Nanobody edits against a Larkinella META domain

The starting design is a nanobody that lies across the strands and adjoining loops of a META domain-containing protein from Larkinella. All structures and binding outcomes here are computer predictions, not measurements.

Target: MKLILTLVSAILFMAASCNRQSSSDSTIKPLSATNAAGAYKLVQPASNYEVTLLVTPDSANTEAQNRIAYQISGRSSVNQYFGAIIGTTASDQVQVSAIGSTKMAGPPEAMQFEAAYFKKLQAVKRYELTDSQLRLFVEGETPGVLVYEKEK

Starting nanobody: QVQLQESGGGLVQAGGSLRLSCTYSGQISSILIIGWFRQAPGKERETVATINLRGGWTQYADAVKGRFTISRDNAKDTVYLEMNSLKPEDTAVYYCASILRGSPRGDFSNWGQGTQVTVSS

Numbering is sequential along each chain, not by an antibody scheme. The binder's Leu32 and Ile33 (CDR1) and Ile99 (CDR3) gather around target Phe82. In CDR2, Thr50, Asn52 and Trp57 hydrogen-bond to target Gln80, while Gln59 reaches target Val78, Asn79, Thr102 and Met104. This design is the first running best.

Mutant 1. Ile99Val and Phe108Asn change CDR3 residues that pack on target Phe82 and Thr102, respectively. Predicted affinity is far lower, and no reliable pose emerges. Both edits remove hydrophobic surface, so either could be responsible.

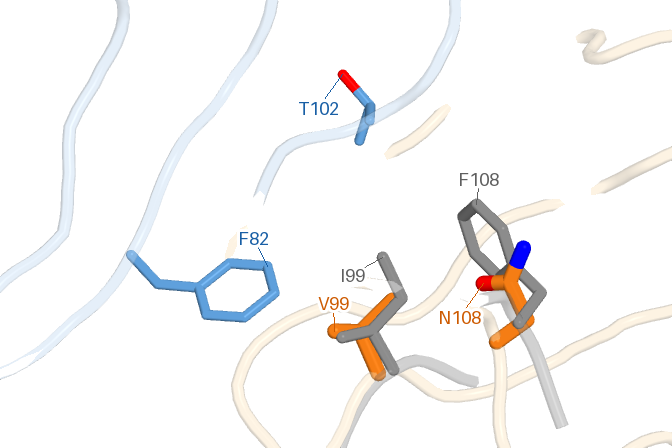
Ile99Val and Phe108Asn by target Phe82 and Thr102, with old side chains gray, new ones orange and target residues blue. Dashes in these pictures mark polar contacts in a single prediction; the description keeps to bonds found in a majority of the models.

Mutant 2. Leu32Ile alters a contact with target Phe82, and Arg54Val replaces a CDR2 residue that only grazes target Leu54, Gln71 and Ser73. Predicted affinity is essentially unchanged, so the start remains the running best. Ile32 has no lasting contact, while Val54 packs on target Leu54; the loss and gain may cancel.

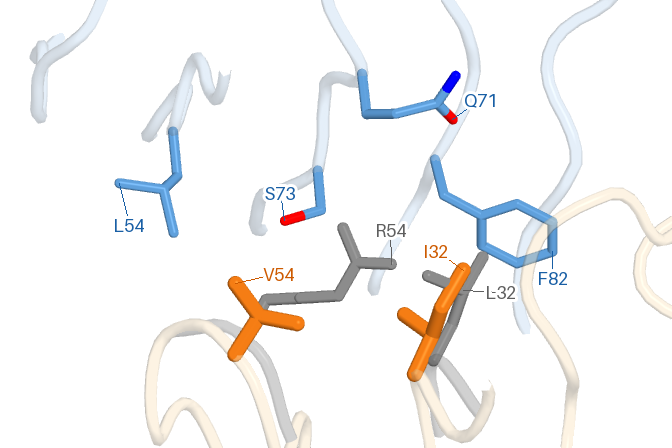
Arg54Val and Leu32Ile near target Leu54, Gln71, Ser73 and Phe82.

Mutant 3. Ile99Met, alone, changes the CDR3 contact with target Phe82. It is predicted to destabilize the complex severely, and the binder cannot be placed with confidence. Methionine is also hydrophobic, which suggests that isoleucine's particular branched shape matters.

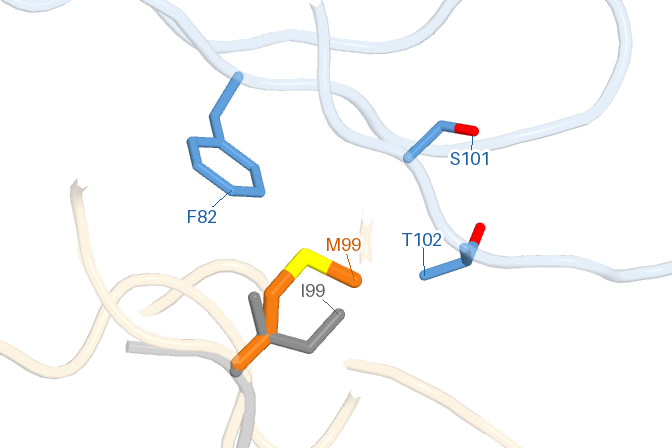
Ile99Met beside target Phe82, Ser101 and Thr102.

Mutant 4. Arg54Pro replaces the arginine skimming target Leu54, and Thr58Ser trims a residue whose backbone bonds to target Arg75. The modelled interaction gets stronger, and both edits enter the running best. Pro54 packs on target Leu54, and Ser58 keeps the backbone bond. Binder Leu32, Ile33 and Gln59 gain packing on target Ser73, Gln80 and Arg75, respectively, although hydrogen bonds from Asn52 and Gln59 are lost. Proline may stiffen the loop, but neither edit is isolated.

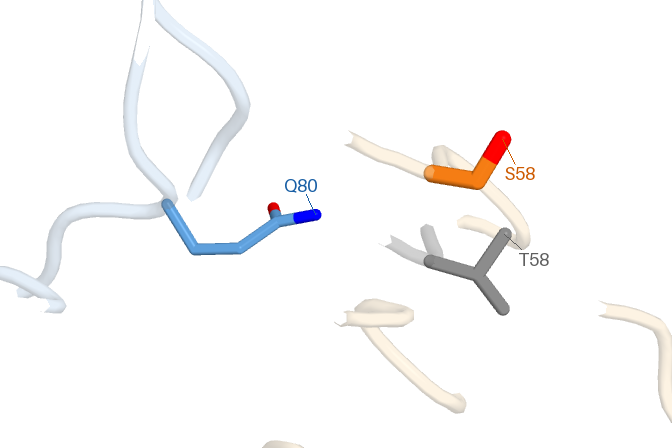
Thr58Ser, shown with target Gln80.

Mutant 5. Ile33Leu reshapes a side chain touching target Gln80, Phe82 and Thr102, while Ser58Thr restores threonine at the backbone bond to target Arg75. This mutant is predicted to bind worse and is dropped. Thr58 keeps that bond, but Leu33 misses target Thr102, and binder Arg105 stops packing on target Ile99 and Gly100. Moving the side chain's branch point may loosen the fit against that loop.

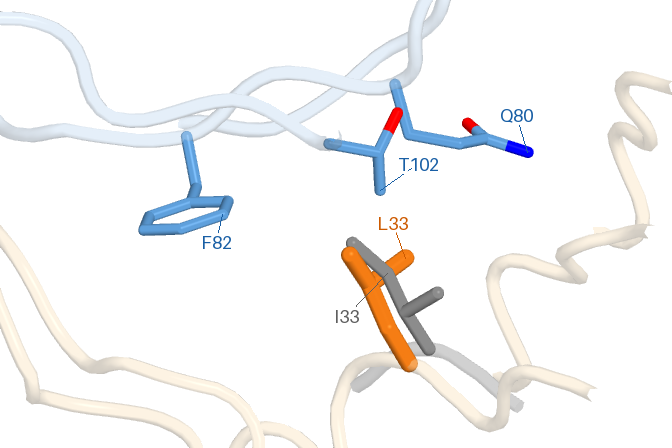
Ile33Leu among target Gln80, Phe82 and Thr102.

Mutant 6. Leu32Tyr enlarges the residue against target Ser73 and Phe82, and Gly55Arg adds a side chain where CDR2 brushes target Leu54. The pair is expected to hurt badly, with no dependable docked structure. Tyrosine may crowd the interface, or the loop may need glycine's backbone freedom.

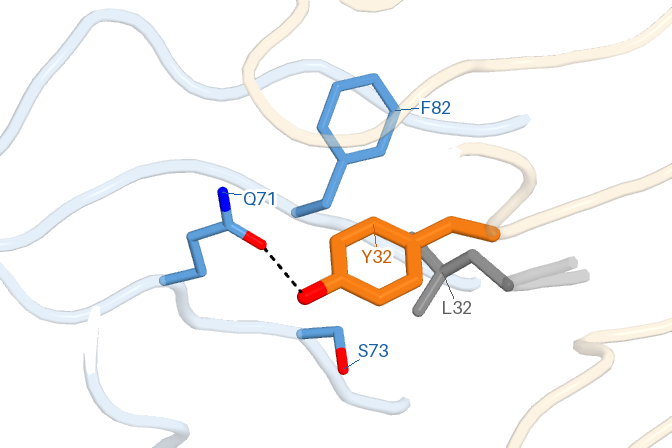
Leu32Tyr near target Gln71, Ser73 and Phe82.

Mutant 7. Trp57Met replaces the CDR2 ring that covers target Ala39, Thr52, Leu54, Gly74 and Arg75, at a position whose backbone bonds to target Gln80. The modelled interaction gets far weaker, and the pose becomes uncertain. A thin, flexible chain probably cannot cover the patch as the flat indole does, particularly over a glycine.

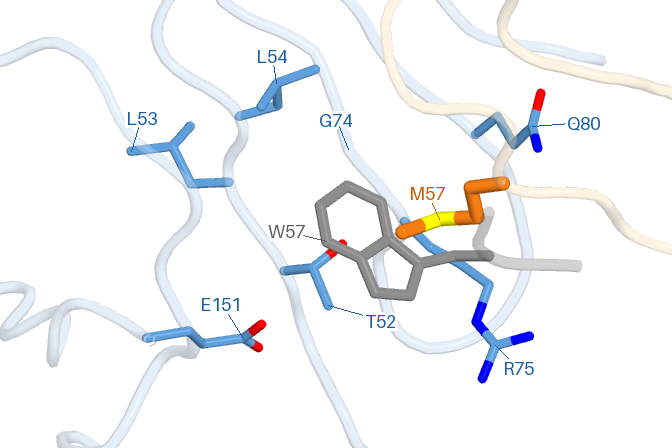
Trp57Met with target Thr52, Leu53, Leu54, Gly74, Arg75, Gln80 and Glu151.

Mutant 8. Leu32Gln makes the contact with target Ser73 and Phe82 polar, and Ile51Ser shrinks a residue at the fringe of target Gln80. Predicted affinity is lower, so mutant 4 stays the running best. Gln32 retains only Phe82, and Ser51 remains marginal. CDR2 regains some hydrogen bonds, but binder Ile33 and Pro54 lose their packing on target Gln80 and Leu54, respectively. Ile51 may support the loop from within.

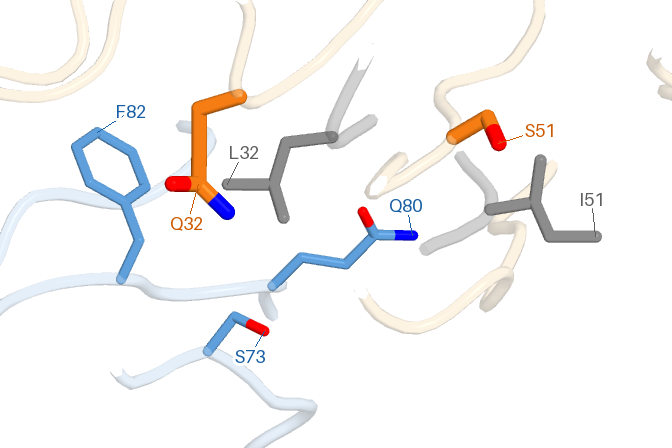
Leu32Gln and Ile51Ser near target Ser73, Gln80 and Phe82.

Mutant 9. Leu32Ala shortens the side chain on target Ser73 and Phe82, and Pro104Glu replaces a CDR3 residue that scarcely reaches Phe82. Together they are predicted to stabilize the complex, and both are carried forward. Ala32 still meets Phe82, whereas Glu104 has no consistent partner. Binder Asn52 packs on and bonds to target Gln80, and Trp57 gains target Ser73, though some other CDR2 contacts lapse. The smaller residue may let the binder settle differently, but the proline's removal could also contribute.

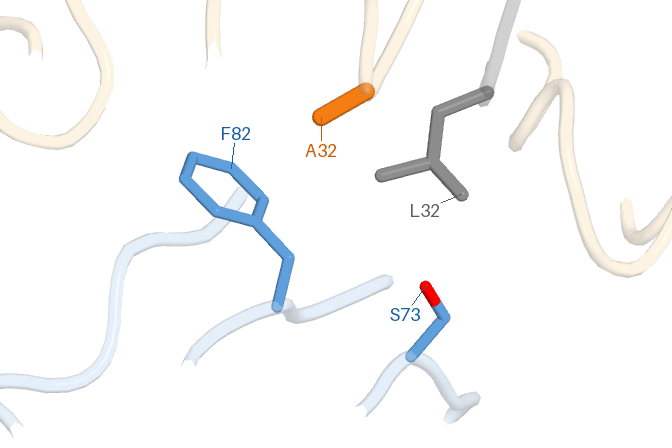
Leu32Ala beside target Ser73 and Phe82.

Mutant 10. Ile99Val shortens the binder's contact with target Phe82. Arg105Asn replaces a CDR3 residue that hydrogen-bonds to target Gln122 and the backbone of target Ile99, and through its own backbone to target Lys103. Predicted affinity falls steeply, leaving no trustworthy pose. Asparagine probably lacks arginine's reach, though Val99 also appeared in mutant 1 and could account for the drop.

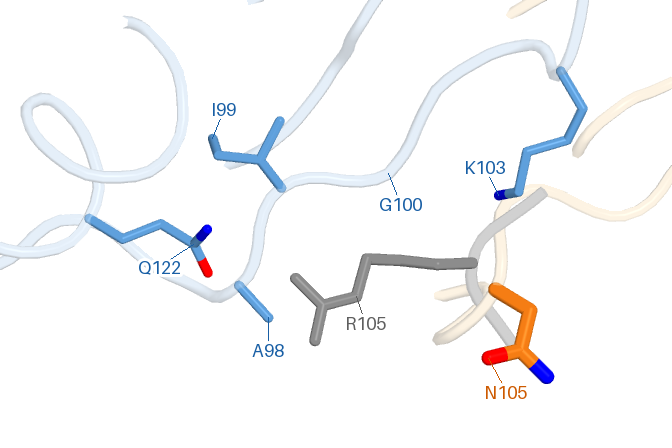
Arg105Asn with target Ala98, Ile99, Gly100, Lys103 and Gln122.

Mutant 11. Asn52Arg lengthens a residue that packs on and backbone-bonds to target Gln80, and Ile99Leu puts an isomer against target Phe82. The binder is predicted to bind much worse and finds no settled position. Arginine may be too long here, and leucine may fit Phe82 poorly.

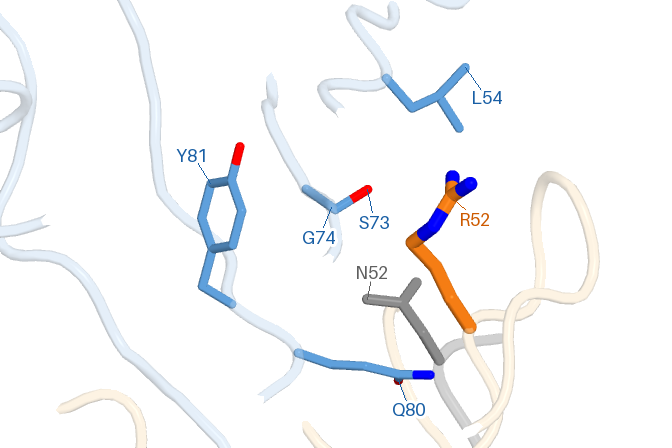
Asn52Arg near target Leu54, Ser73, Gly74, Gln80 and Tyr81.

Mutant 12. Ile33Val trims the contact with target Gln80, Phe82 and Thr102, while Ile51Phe enlarges a residue that hardly meets Gln80. The edits are expected to hurt greatly, and the docking is unresolved. Valine could leave a gap, or phenylalanine could distort the base of CDR2.

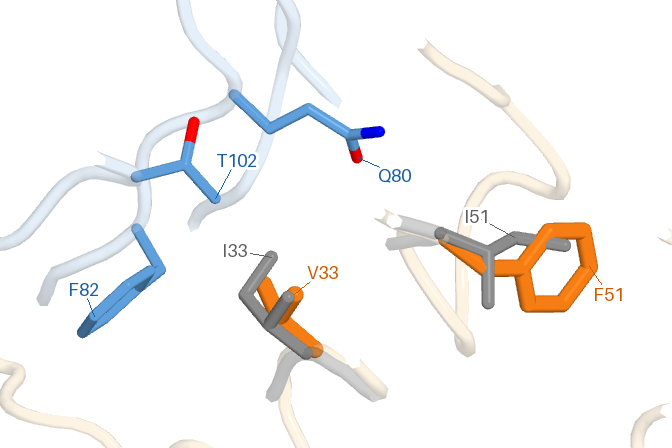
Ile33Val and Ile51Phe with target Gln80, Phe82 and Thr102.

Mutant 13. Ala32Ile, alone, adds bulk against target Phe82. Predicted affinity is much lower. Ile32 still touches Phe82, but binder Asn52 and Trp57 lose packing on target Gln80 and Arg75, and binder Arg101 loses its bond to the backbone of target Ile72. The larger side chain may disturb the seating adopted with alanine. In mutant 2, isoleucine replaced the similarly sized leucine, which could explain why it seemed harmless there.

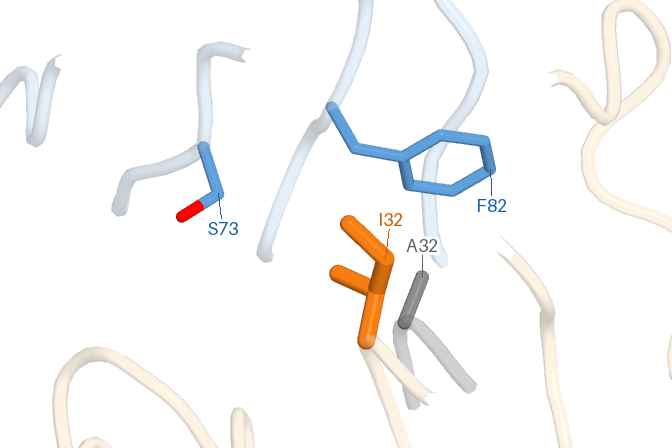
Ala32Ile beside target Ser73 and Phe82.

Mutant 14. Ala32Trp puts a large ring at the contact with target Phe82, and Gly106Trp adds another where CDR3 passes lightly by target Ser101 and Lys103. The modelled interaction weakens sharply, with no credible arrangement of the chains. Crowding at either site is plausible.

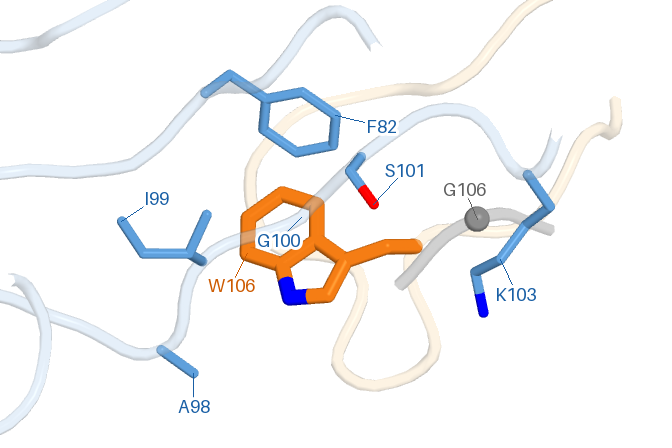
Gly106Trp, laid onto the earlier design's pose, with target Phe82, Ala98, Ile99, Gly100, Ser101 and Lys103.

Mutant 15. Thr50Lys replaces a residue that bonds to target Gln80 and packs on target Thr102, and Gly106Ala adds a methyl near target Ser101 and Lys103. This is predicted to destabilize the complex heavily, and the pose is again unreliable. Lysine may bury a charge, or CDR3 may need its glycine.

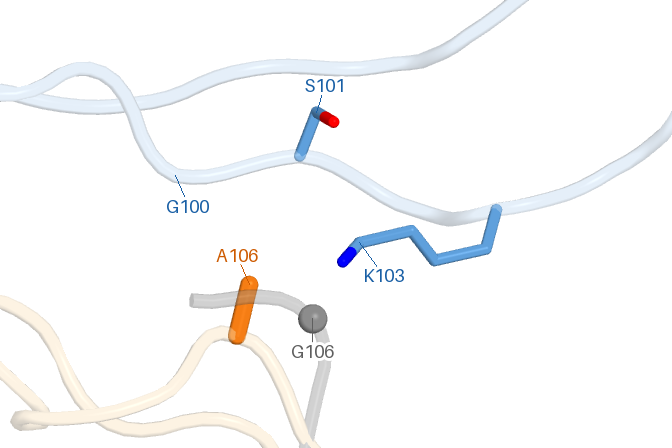
Gly106Ala, laid onto the earlier design's pose, with target Gly100, Ser101 and Lys103.

Mutant 16. Ser103Asn changes a CDR3 residue with no regular target contact. The binder is predicted to bind better, and this becomes the running best. Asn103 only brushes target Phe82 and Gly100, so its contacts do not explain the gain.

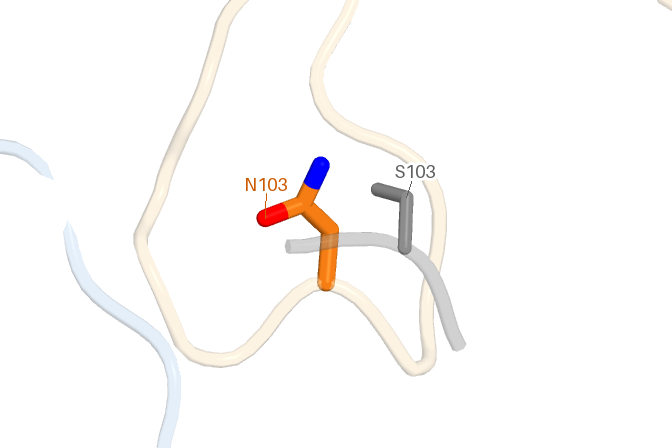
Ser103Asn, with no target residue close enough to be drawn.

The overall best is mutant 16, carrying Leu32Ala, Arg54Pro, Thr58Ser, Ser103Asn and Pro104Glu. Its predicted affinity is far higher than the start's, and its interface is modelled with confidence.

Final nanobody: QVQLQESGGGLVQAGGSLRLSCTYSGQISSIAIIGWFRQAPGKERETVATINLPGGWSQYADAVKGRFTISRDNAKDTVYLEMNSLKPEDTAVYYCASILRGNERGDFSNWGQGTQVTVSS

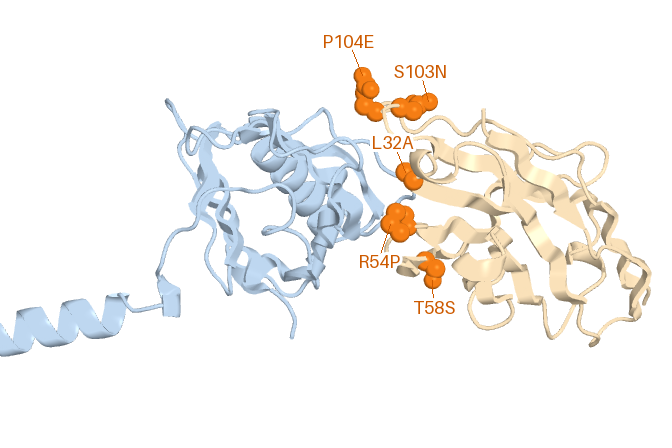
The whole final complex, with the target pale blue, the binder pale orange and side chains that differ from the start as orange spheres.

Against this target, the predictions favor a closely fitted hydrophobic cluster around target Phe82: a small residue at binder position 32, with isoleucine at 33 and 99. They also favor the broad ring of binder Trp57 across target Thr52, Leu54 and Ser73 to Arg75. Edits made alone support positions 32, 57 and 99, along with asparagine at 103; the evidence for 33 comes from pairs.

The favored design also holds target Gln80 with the backbones of binder Asn52 and Trp57, and packs binder Thr50 on target Thr102. In CDR3, Arg101 hydrogen-bonds to target Gln71, Ile72, Ser73 and Gly83, and Arg105 makes a backbone bond to target Lys103. Binder Pro54, Ser58 and Glu104 are worth keeping, though none was tested alone.

The predictions argue against bulk at binder position 32 and against replacing Trp57 or Ile99, even with another hydrophobic residue. With less certainty, since these edits came in pairs, they disfavor long charged side chains at 50 and 52, changes to Ile51 or Arg105, and loss of the glycines at 55 and 106.